The starting design is an antibody Fv set against the fungal small nuclear ribonucleoprotein Sm D2.

Target sequence: MDAPDYEFSQGPLRLLATAVQQDKKVLVSLRNTHKLVASVKAFDKHCNMVLENVKEFWYDGEDGNKALRERYTAKMFLRGDSVVLVLHHE

Starting design: VH: EVHLVESGGGLVQPGRSLRLSCAASGFTFDDSNMHWVRQAPGKGLEWVSDISIGSLYTGYADSVKGRFTVSRDNAKNSLYLQMNSLRGEDTAIYYCAKSPEIKRGYFDSGLDVWGQGTTVTVSS VL: DIQMTQSPILLSASVGDRVTITCRASQSVDDDVNWYQQRTNGSPRLLIYAASNLQSGVPSRFSGSGSGTDFTLTINSLQPDDEADYYCQQTEDYSVWTFGAGTRLEIK

Predicted structure:
Amino acid sequence: MDAPDYEFSQGPLRLLATAVQQDKKVLVSLRNTHKLVASVKAFDKHCNMVLENVKEFWYDGEDGNKALRERYTAKMFLRGDSVVLVLHHE
Amino acid sequence: EVHLVESGGGLVQPGRSLRLSCAASGFTFDDSNMHWVRQAPGKGLEWVSDISIGSLYTGYADSVKGRFTVSRDNAKNSLYLQMNSLRGEDTAIYYCAKSPEIKRGYFDSGLDVWGQGTTVTVSS
Amino acid sequence: DIQMTQSPILLSASVGDRVTITCRASQSVDDDVNWYQQRTNGSPRLLIYAASNLQSGVPSRFSGSGSGTDFTLTINSLQPDDEADYYCQQTEDYSVWTFGAGTRLEIK
Repeated sequence: MDAPDYEFSQGPLRLLATAVQQDKKVLVSLRNTHKLVASVKAFDKHCNMVLENVKEFWYDGEDGNKALRERYTAKMFLRGDSVVLVLHHE
Repeated sequence: EVHLVESGGGLVQPGRSLRLSCAASGFTFDDSNMHWVRQAPGKGLEWVSDISIGSLYTGYADSVKGRFTVSRDNAKNSLYLQMNSLRGEDTAIYYCAKSPEIKRGYFDSGLDVWGQGTTVTVSS
Repeated sequence: DIQMTQSPILLSASVGDRVTITCRASQSVDDDVNWYQQRTNGSPRLLIYAASNLQSGVPSRFSGSGSGTDFTLTINSLQPDDEADYYCQQTEDYSVWTFGAGTRLEIK
């Protein structure tokens, strides 16, 4: 199934289309409070995404003693319903 | 040529376990979400389980939750289904199926390639 | 879970006929409906995705329509090889995909 040539004029779909076209990384805030910095390979109308070179960040631990944790994933499918916010990242 | 080939089916007694395998070839396995779908004799299709690219998401039908575990090994181009505590109602042909390879850009869904299935019979 | 109700359960028709199979979702699924064909002793084959898009390699006599809760699969100019079971499937709820119970199409 070839990708259709969609014109996206608003919202996160425009941001995702731009990120794919311009090969820009995105910052994604997740409902579980984790953050992702990644390249967007693909997306659909529900903001489901295939991300590449994913750096995941979160804080782990109790108040006052939280440590920043990181995880790398080469490729992942991310469901749009997990997403709170998407921004271009530099 | 794209192929999905299931194996590991057989006749087992209730309460026992089986592990199904699906060998994939002819496409980039890492770029597809993978699924298990079953069909009881004379019945329709029932979605059983899926696993996403990167394995972040796994899903299960209520009828198999807690008993079945899906996994994938991208280095071996293989999808697995561990089936524990098997019951008579698990008797079916089990199909491996894939989403289309997700290429750069915009994508849609569907199960575009299916294997030939492997038969699991759970009987005393 | 989203229920998919297919009708009719059994359909009998002649070569050359135009036939319609319907599928109703228990809640809106937008256009996230796929249709599959399964011939006797065969594996399922994707016909239509996203309600109305024809899968590559599928004859143009197959078409799909609908959105929201009501969906149809239409076969124009029925051929002998179209004798099969047909299933709709919703993919709106990525946590639980569901199929309709199926429609058997018999050729007279």

Numbering is sequential along each chain; H: and L: mark the binder's heavy and light chains, and unprefixed residues are the target's. All structures and effects on binding here come from computation, not experiment.

CDR-H3 lies along the target strand from Lys41 to Phe43, pairing with its backbone through H:Gly105 and H:Phe107. CDR-H2 covers a second strand, Lys75 to Phe77, and reaches Arg79, as does CDR-L3. Aspartates in CDR-H1 and CDR-L1 meet target lysines. Each trial alters the template, the best design so far, which is initially this one.

## Trial 1: H:31 and H:105

Incorporating H:p.Asp31Gly and H:p.Gly105Leu is predicted to reduce affinity. In the template, H:Asp31 forms salt bridges with Lys41 and Lys75, and H:Gly105 hydrogen-bonds to the backbone of Lys41 and Phe43. The variant cannot be placed reliably, so lost charge and added bulk are only possible causes.

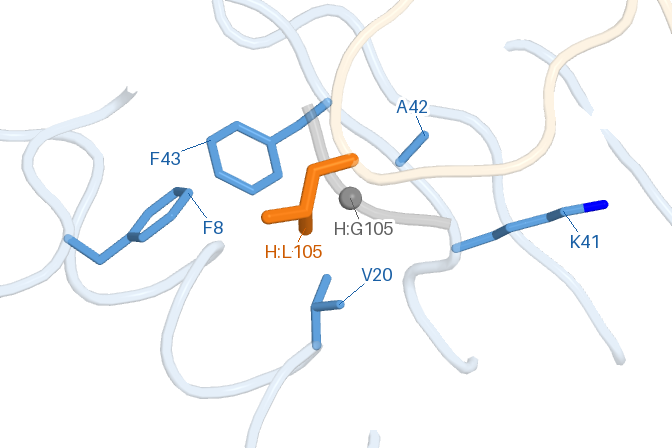
H:p.Gly105Leu near Val20, Lys41 and Phe43, with the old side chain gray, the new one orange and target residues blue. Only one of the repeated predictions is pictured each time, with dashes for its possible hydrogen bonds; the text counts only contacts that most of the models share.

## Trial 2: H:33 and H:105

Carrying H:p.Asn33Met and H:p.Gly105Tyr, the binder is impaired in predicted binding. The CDR-H1 methionine meets Phe77, as asparagine does. Tyrosine keeps the backbone bonds, reaches Ala3, Ala17, Val20 and Phe43, and hydrogen-bonds to Gln21. However, H:Ile102 leaves Phe77 and H:Tyr106 no longer rests on Lys45, suggesting that the loop shifts to accommodate the ring.

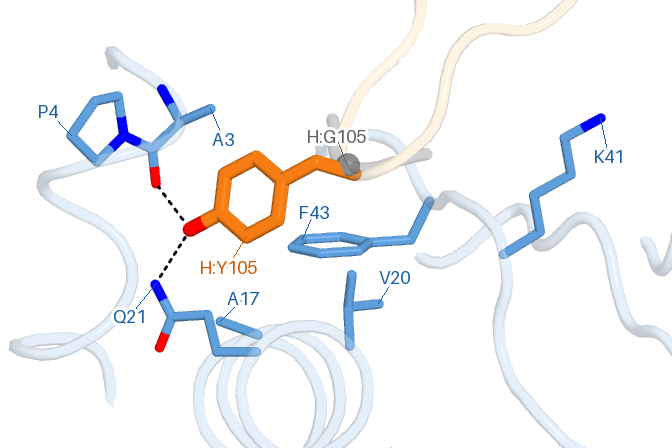
H:p.Gly105Tyr with Ala17, Val20, Gln21 and Phe43.

## Trial 3: H:105 and H:108

Given H:p.Gly105Gln and H:p.Asp108Asn, the model expects diminished binding. H:Asp108 has no lasting target contact, whereas H:Gly105 pairs with the strand. The variant's placement is uncertain, but a polar side chain here may be no easier to accommodate than a hydrophobic one.

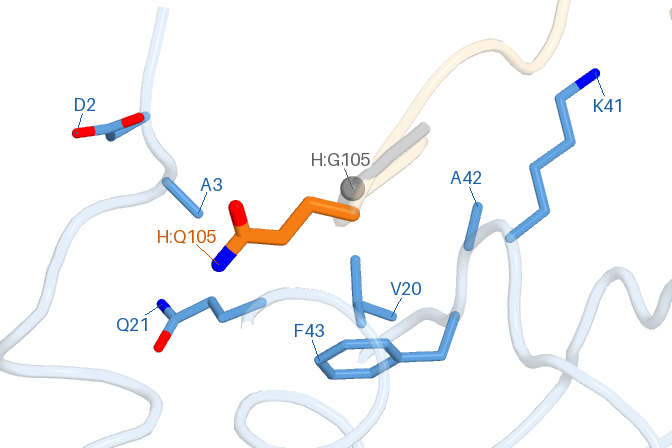
H:p.Gly105Gln with Val20, Lys41 and Phe43.

## Trial 4: L:33 and L:92

If L:p.Val33Leu and L:p.Glu92Tyr are made, the binder is predicted to bind about equally well. L:33 stays off the target. In CDR-L3, tyrosine lies against His46, which glutamate only grazes, but the added contact brings no evident gain and the template stays.

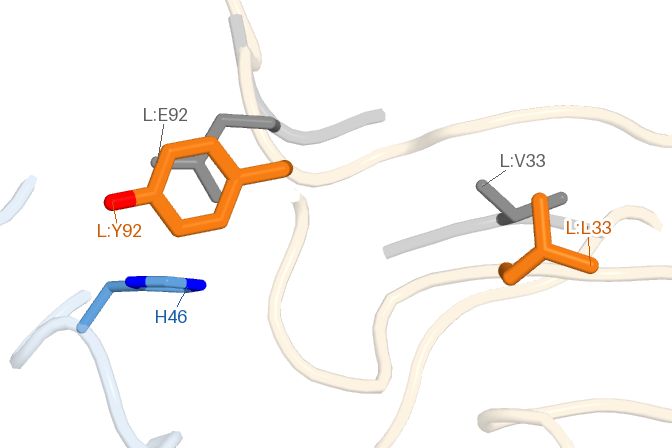
L:p.Glu92Tyr and L:p.Val33Leu, shown with His46.

## Trial 5: H:53 and L:95

With H:p.Ile53Leu and L:p.Ser95Arg, the binder ranks above the template in predicted binding. In CDR-H2, isoleucine contacts Lys75 and Met76 and bonds to the Phe77 backbone; leucine loses that bond and lies against Lys75 and Phe77. Its different branching may suit the aromatic surface. Arginine brushes Asp81 as well as Arg79, and L:Tyr94 gains contact with His46. Both changes enter the template, their contributions unresolved.

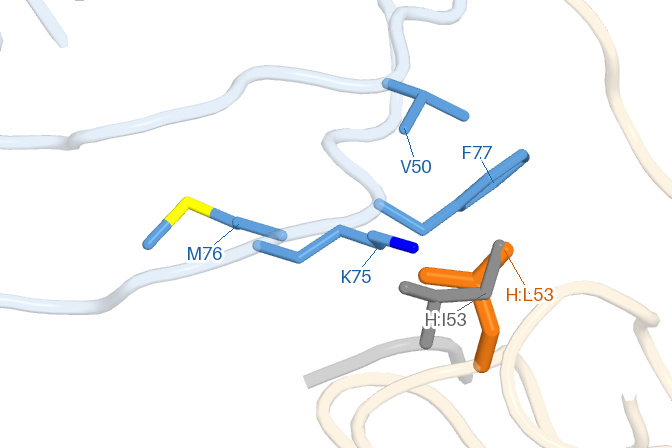
H:p.Ile53Leu with Val50, Lys75, Met76 and Phe77.

## Trial 6: H:57 and H:100

Together, H:p.Tyr57Leu and H:p.Pro100Tyr seem to leave predicted affinity intact. In CDR-H2, leucine still covers Phe77 and Arg79 but gives up tyrosine's contact with Leu78 and its hydrogen bonds to Ser82 and the Arg79 backbone. H:100 remains off the target, while H:Leu53 gains Val50. Those bonds appear dispensable, though the template is kept.

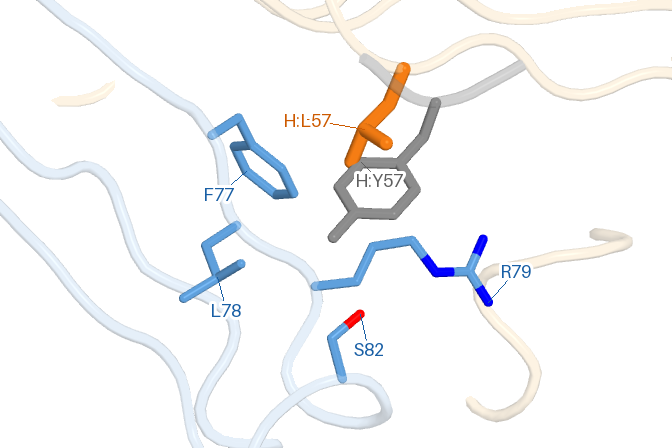
H:p.Tyr57Leu with Phe77, Arg79 and Ser82.

## Trial 7: H:106 and L:92

Incorporating H:p.Tyr106Ser and L:p.Glu92Gln sharply reduces predicted affinity. The CDR-H3 tyrosine spreads across Pro4, Tyr6, Phe8, Phe43, Asp44 and Lys45, also bonding to the Lys45 backbone; serine merely skims Phe43. L:92 remains marginal at His46, and L:Tyr94 loses Arg79. Emptying a broad, partly aromatic patch is the likeliest cause.

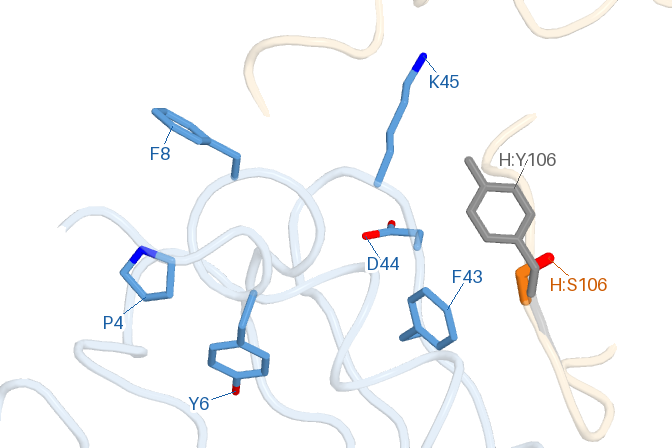
H:p.Tyr106Ser with Tyr6, Phe8, Phe43 and Lys45.

## Trial 8: H:33 and H:57

Carrying H:p.Asn33Val and H:p.Tyr57Gln, the binder falls behind the template in modelled binding. Valine sits more firmly on Phe77. Glutamine keeps the Arg79 contact and backbone bond but loses Phe77, Leu78 and Ser82. New contacts elsewhere, including a salt bridge from H:Asp50 to Arg79, do not compensate. Either change may be responsible; unlike the leucine tried at H:57, glutamine leaves Phe77 altogether.

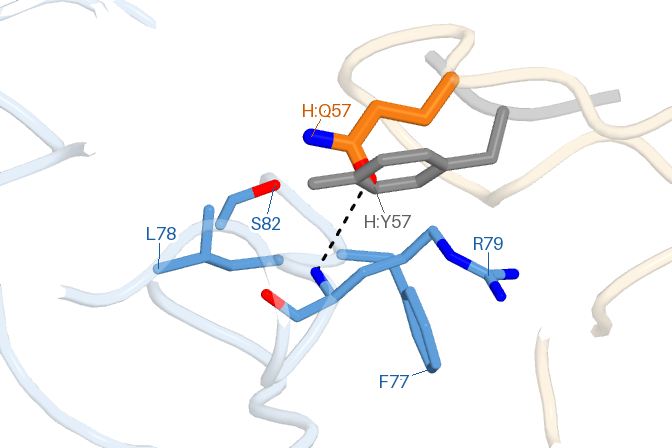
H:p.Tyr57Gln with Phe77, Leu78, Arg79 and Ser82.

## Trial 9: H:53 and L:95

Given H:p.Leu53Ile and L:p.Arg95Glu, the model expects weaker binding. Isoleucine recovers the backbone bond to Phe77 but no longer nestles against that residue, and glutamate forms a salt bridge with Arg79. These polar gains apparently do not outweigh what leucine, arginine or both provide.

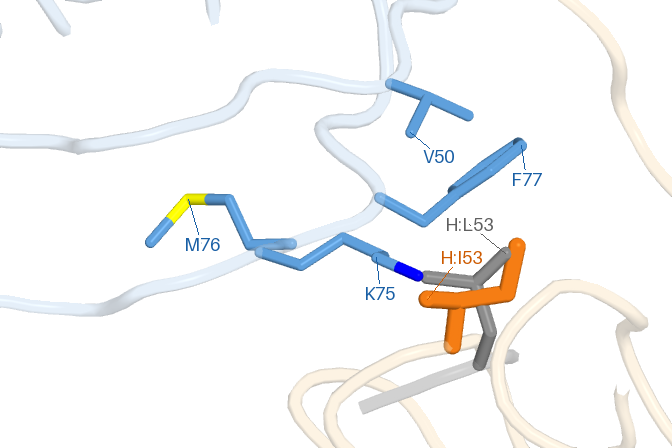
H:p.Leu53Ile with Lys75, Met76 and Phe77.

## Trial 10: H:31 and H:56

If H:p.Asp31Ser and H:p.Leu56Val are made, the binder is expected to bind worse. Neutral serine replaces the salt bridges to Lys41 and Lys75 with a hydrogen bond to Lys75, and H:Ile102 loses its backbone bond to Lys41. In CDR-H2, the shorter valine gives up light contact with Met76 and Phe77. The lysine pair probably favors a negative partner, though valine may share the cost.

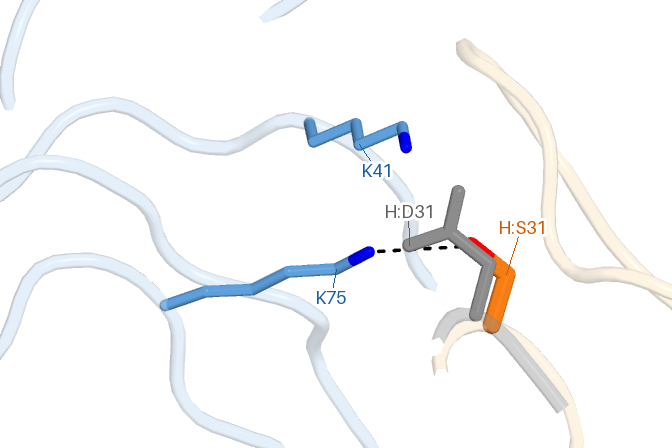
H:p.Asp31Ser with Lys41 and Lys75.

## Trial 11: H:57 and L:94

With H:p.Tyr57Asn and L:p.Tyr94Met, the binder ranks alongside the template in predicted binding. Asparagine keeps contact with Arg79 and trades tyrosine's hydrogen bonds for one to the Phe77 backbone. In CDR-L3, tyrosine rests on His46, Arg79 and Asp81, whereas methionine only grazes Asp44, Asn48 and Arg79. H:Leu53 gains Val50. Neither ring seems essential, but the template stays.

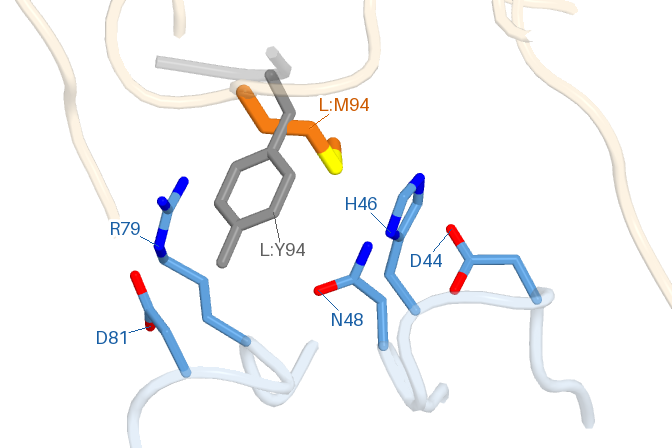
L:p.Tyr94Met with His46, Asn48, Arg79 and Asp81.

## Trial 12: H:109 and L:94

The pair H:p.Ser109Gly and L:p.Tyr94Lys seems to enhance predicted affinity. H:109 makes no steady target contact as either residue, and lysine only brushes Arg79, abandoning His46 and Asp81. H:Leu53 gains Val50, but it also does so in trials without improvement. The contacts do not explain this result; glycine might let CDR-H3 settle differently. Both changes join the template.

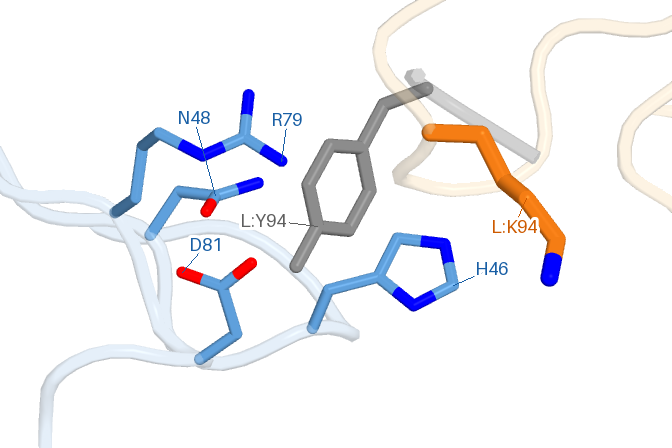
L:p.Tyr94Lys with His46, Arg79 and Asp81.

## Trial 13: H:107 and L:32

Incorporating H:p.Phe107Tyr and L:p.Asp32Glu is predicted to reduce affinity greatly. Tyrosine keeps the backbone pairing and the contacts from Ala42 to Asp44 but loses Asn48 and Phe77. The CDR-L1 glutamate preserves the salt bridge to Lys45 and hydrogen bond to His46. Elsewhere, H:Leu53 leaves Val50 and H:Arg104 loses its salt bridge to Asp23. The added hydroxyl is the stronger suspect, as the ring's site may have no room for it.

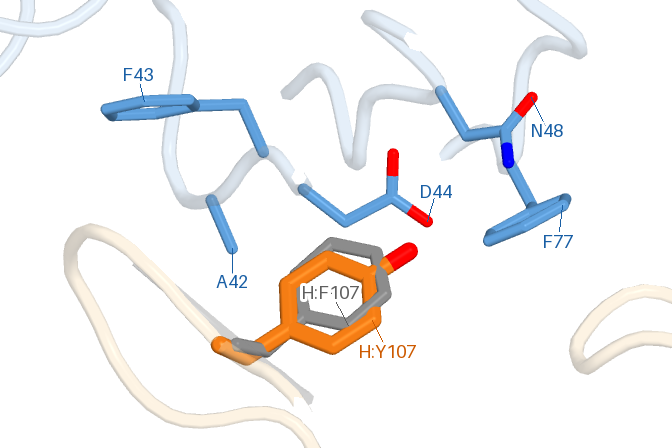
H:p.Phe107Tyr with Phe43, Asn48 and Phe77.

## Trial 14: H:99 and H:103

Carrying H:p.Ser99Glu and H:p.Lys103Gly, the binder is weaker in predicted binding. H:99 stays off the target, and H:103 remains at the fringe of Lys41 and Ala42. The contacts offer no explanation, though altered charge or flexibility within CDR-H3 could matter.

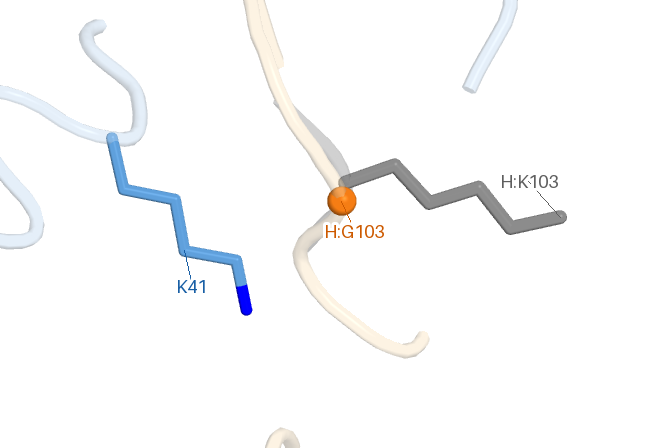
H:p.Lys103Gly with Lys41.

## Trial 15: H:56 and H:105

Given H:p.Leu56Lys and H:p.Gly105Arg, the model expects severely diminished binding. The template's H:Leu56 rests on Met76 and its H:Gly105 pairs with the strand; the variant has no dependable docked position. Arginine may crowd that pairing, and both changes add positive charge near a face bearing Lys41, Lys75 and Arg79.

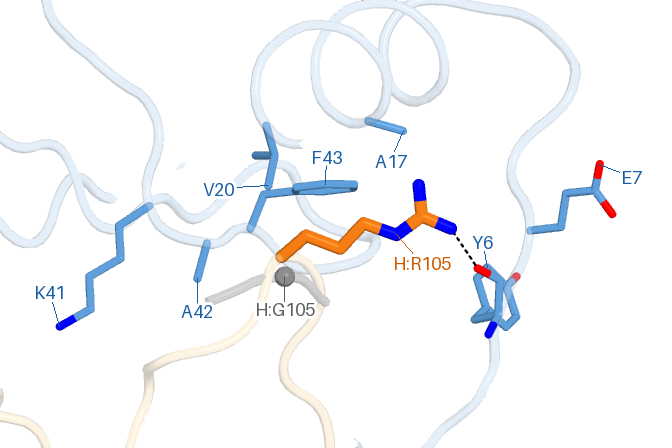
H:p.Gly105Arg with Val20, Lys41 and Phe43.

## Trial 16: H:56 and L:94

If H:p.Leu56Asp and L:p.Lys94Asp are made, the binder is predicted to bind better. H:Asp56 keeps Met76, adds Phe77 and hydrogen-bonds to the Phe77 backbone. Where lysine only brushes Arg79, L:Asp94 forms a salt bridge and a backbone hydrogen bond with it and also bonds to Asn48, despite lying near the like-charged Asp44. H:Tyr57 loses its bond to Arg79, but H:Asp30 now engages Lys75, L:Asp30 engages Lys45, and H:Arg104 meets Lys41. Short acidic side chains plausibly complement this basic surface, and both pass into the template.

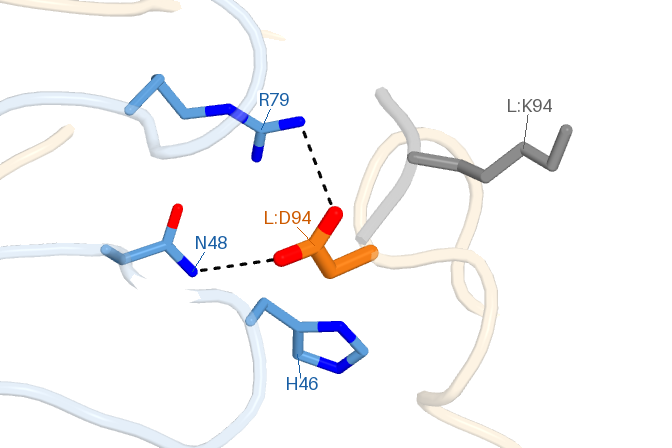
L:p.Lys94Asp with His46, Asn48 and Arg79.

## Trial 17: H:105 and H:107

With H:p.Gly105Met and H:p.Phe107Gly, the binder ranks far below the template in predicted binding. Methionine touches Phe43 and Asp44, but both positions lose their backbone pairing, and H:107 loses all steady contact. H:Ile102 and H:Arg104 release Lys41, and H:Tyr106 leaves Tyr6. The loop's grip appears to unravel, which new contact between L:Arg95 and Arg79 does not offset.

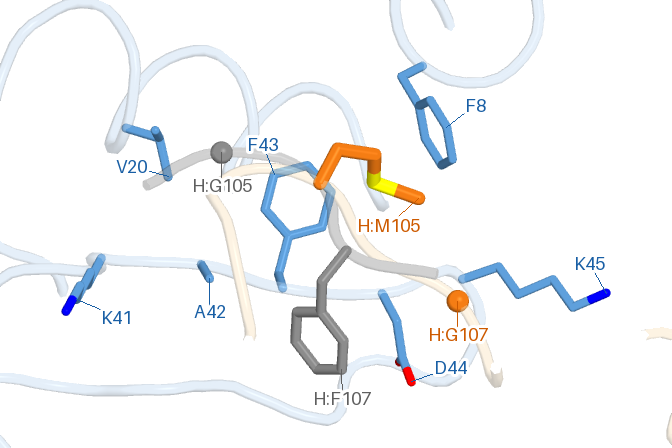
H:p.Gly105Met and H:p.Phe107Gly with Lys41, Phe43 and Asp44.

## Trial 18: H:102 and H:107

Together, H:p.Ile102Thr and H:p.Phe107Trp seem to diminish predicted affinity. The smaller, polar threonine keeps Val50 and the backbone bond to Lys41 but loses Phe77. Tryptophan, like tyrosine, keeps the strand pairing while losing Asn48 and Phe77, and H:Arg104 leaves Lys41. Withdrawing both side chains from Phe77 probably accounts for the decline.

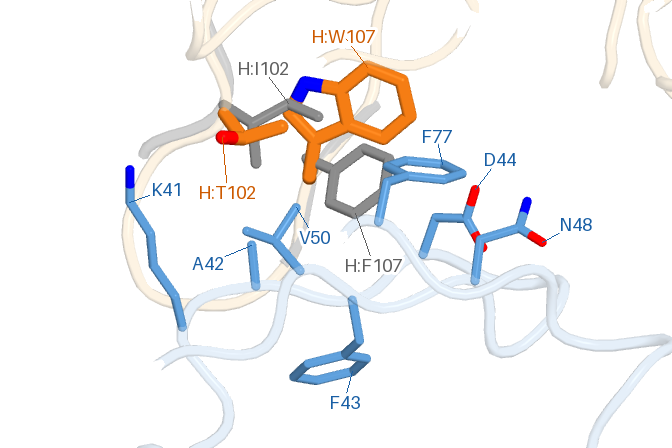
H:p.Phe107Trp and H:p.Ile102Thr with Asn48, Val50 and Phe77.

## The final design and what the target asks for

The best design comes from trial 16. Relative to the start, it carries H:p.Ile53Leu, H:p.Leu56Asp, H:p.Ser109Gly, L:p.Tyr94Asp and L:p.Ser95Arg. Its predicted binding is far better, and its interface is modelled with confidence.

Final design: VH: EVHLVESGGGLVQPGRSLRLSCAASGFTFDDSNMHWVRQAPGKGLEWVSDISLGSDYTGYADSVKGRFTVSRDNAKNSLYLQMNSLRGEDTAIYYCAKSPEIKRGYFDGGLDVWGQGTTVTVSS VL: DIQMTQSPILLSASVGDRVTITCRASQSVDDDVNWYQQRTNGSPRLLIYAASNLQSGVPSRFSGSGSGTDFTLTINSLQPDDEADYYCQQTEDDRVWTFGAGTRLEIK

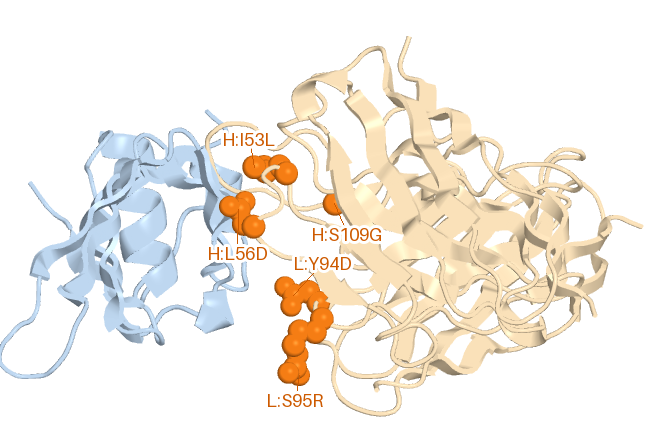
The final complex, with the target pale blue, the binder pale orange and side chains that differ from the start as orange spheres.

Because changes come in pairs, preferences at single positions are inferences. The predictions favor an intact CDR-H3 core: glycine at H:105 against the strand, tyrosine at H:106 over Tyr6, Phe8 and Phe43, and phenylalanine at H:107 reaching Asn48 and Phe77. They also favor hydrophobic cover for Phe77 from H:Ile102 and H:Leu53.

Around this core, they favor aspartates: H:31 for Lys41 and Lys75, L:30 to L:32 for Lys45, and H:56 at the Phe77 backbone together with L:94 at Arg79. Charge is not the whole story, since a design with lysine at L:94 also improves and one with glutamate at L:95 declines. H:57 and L:94 can both do without an aromatic ring.

The predictions argue against any side chain tried at H:105, a small residue at H:106, a larger or missing ring at H:107, and loss of charge at H:31. Above all, they discourage new contacts gained at the expense of the strand pairing or the cover on Phe77.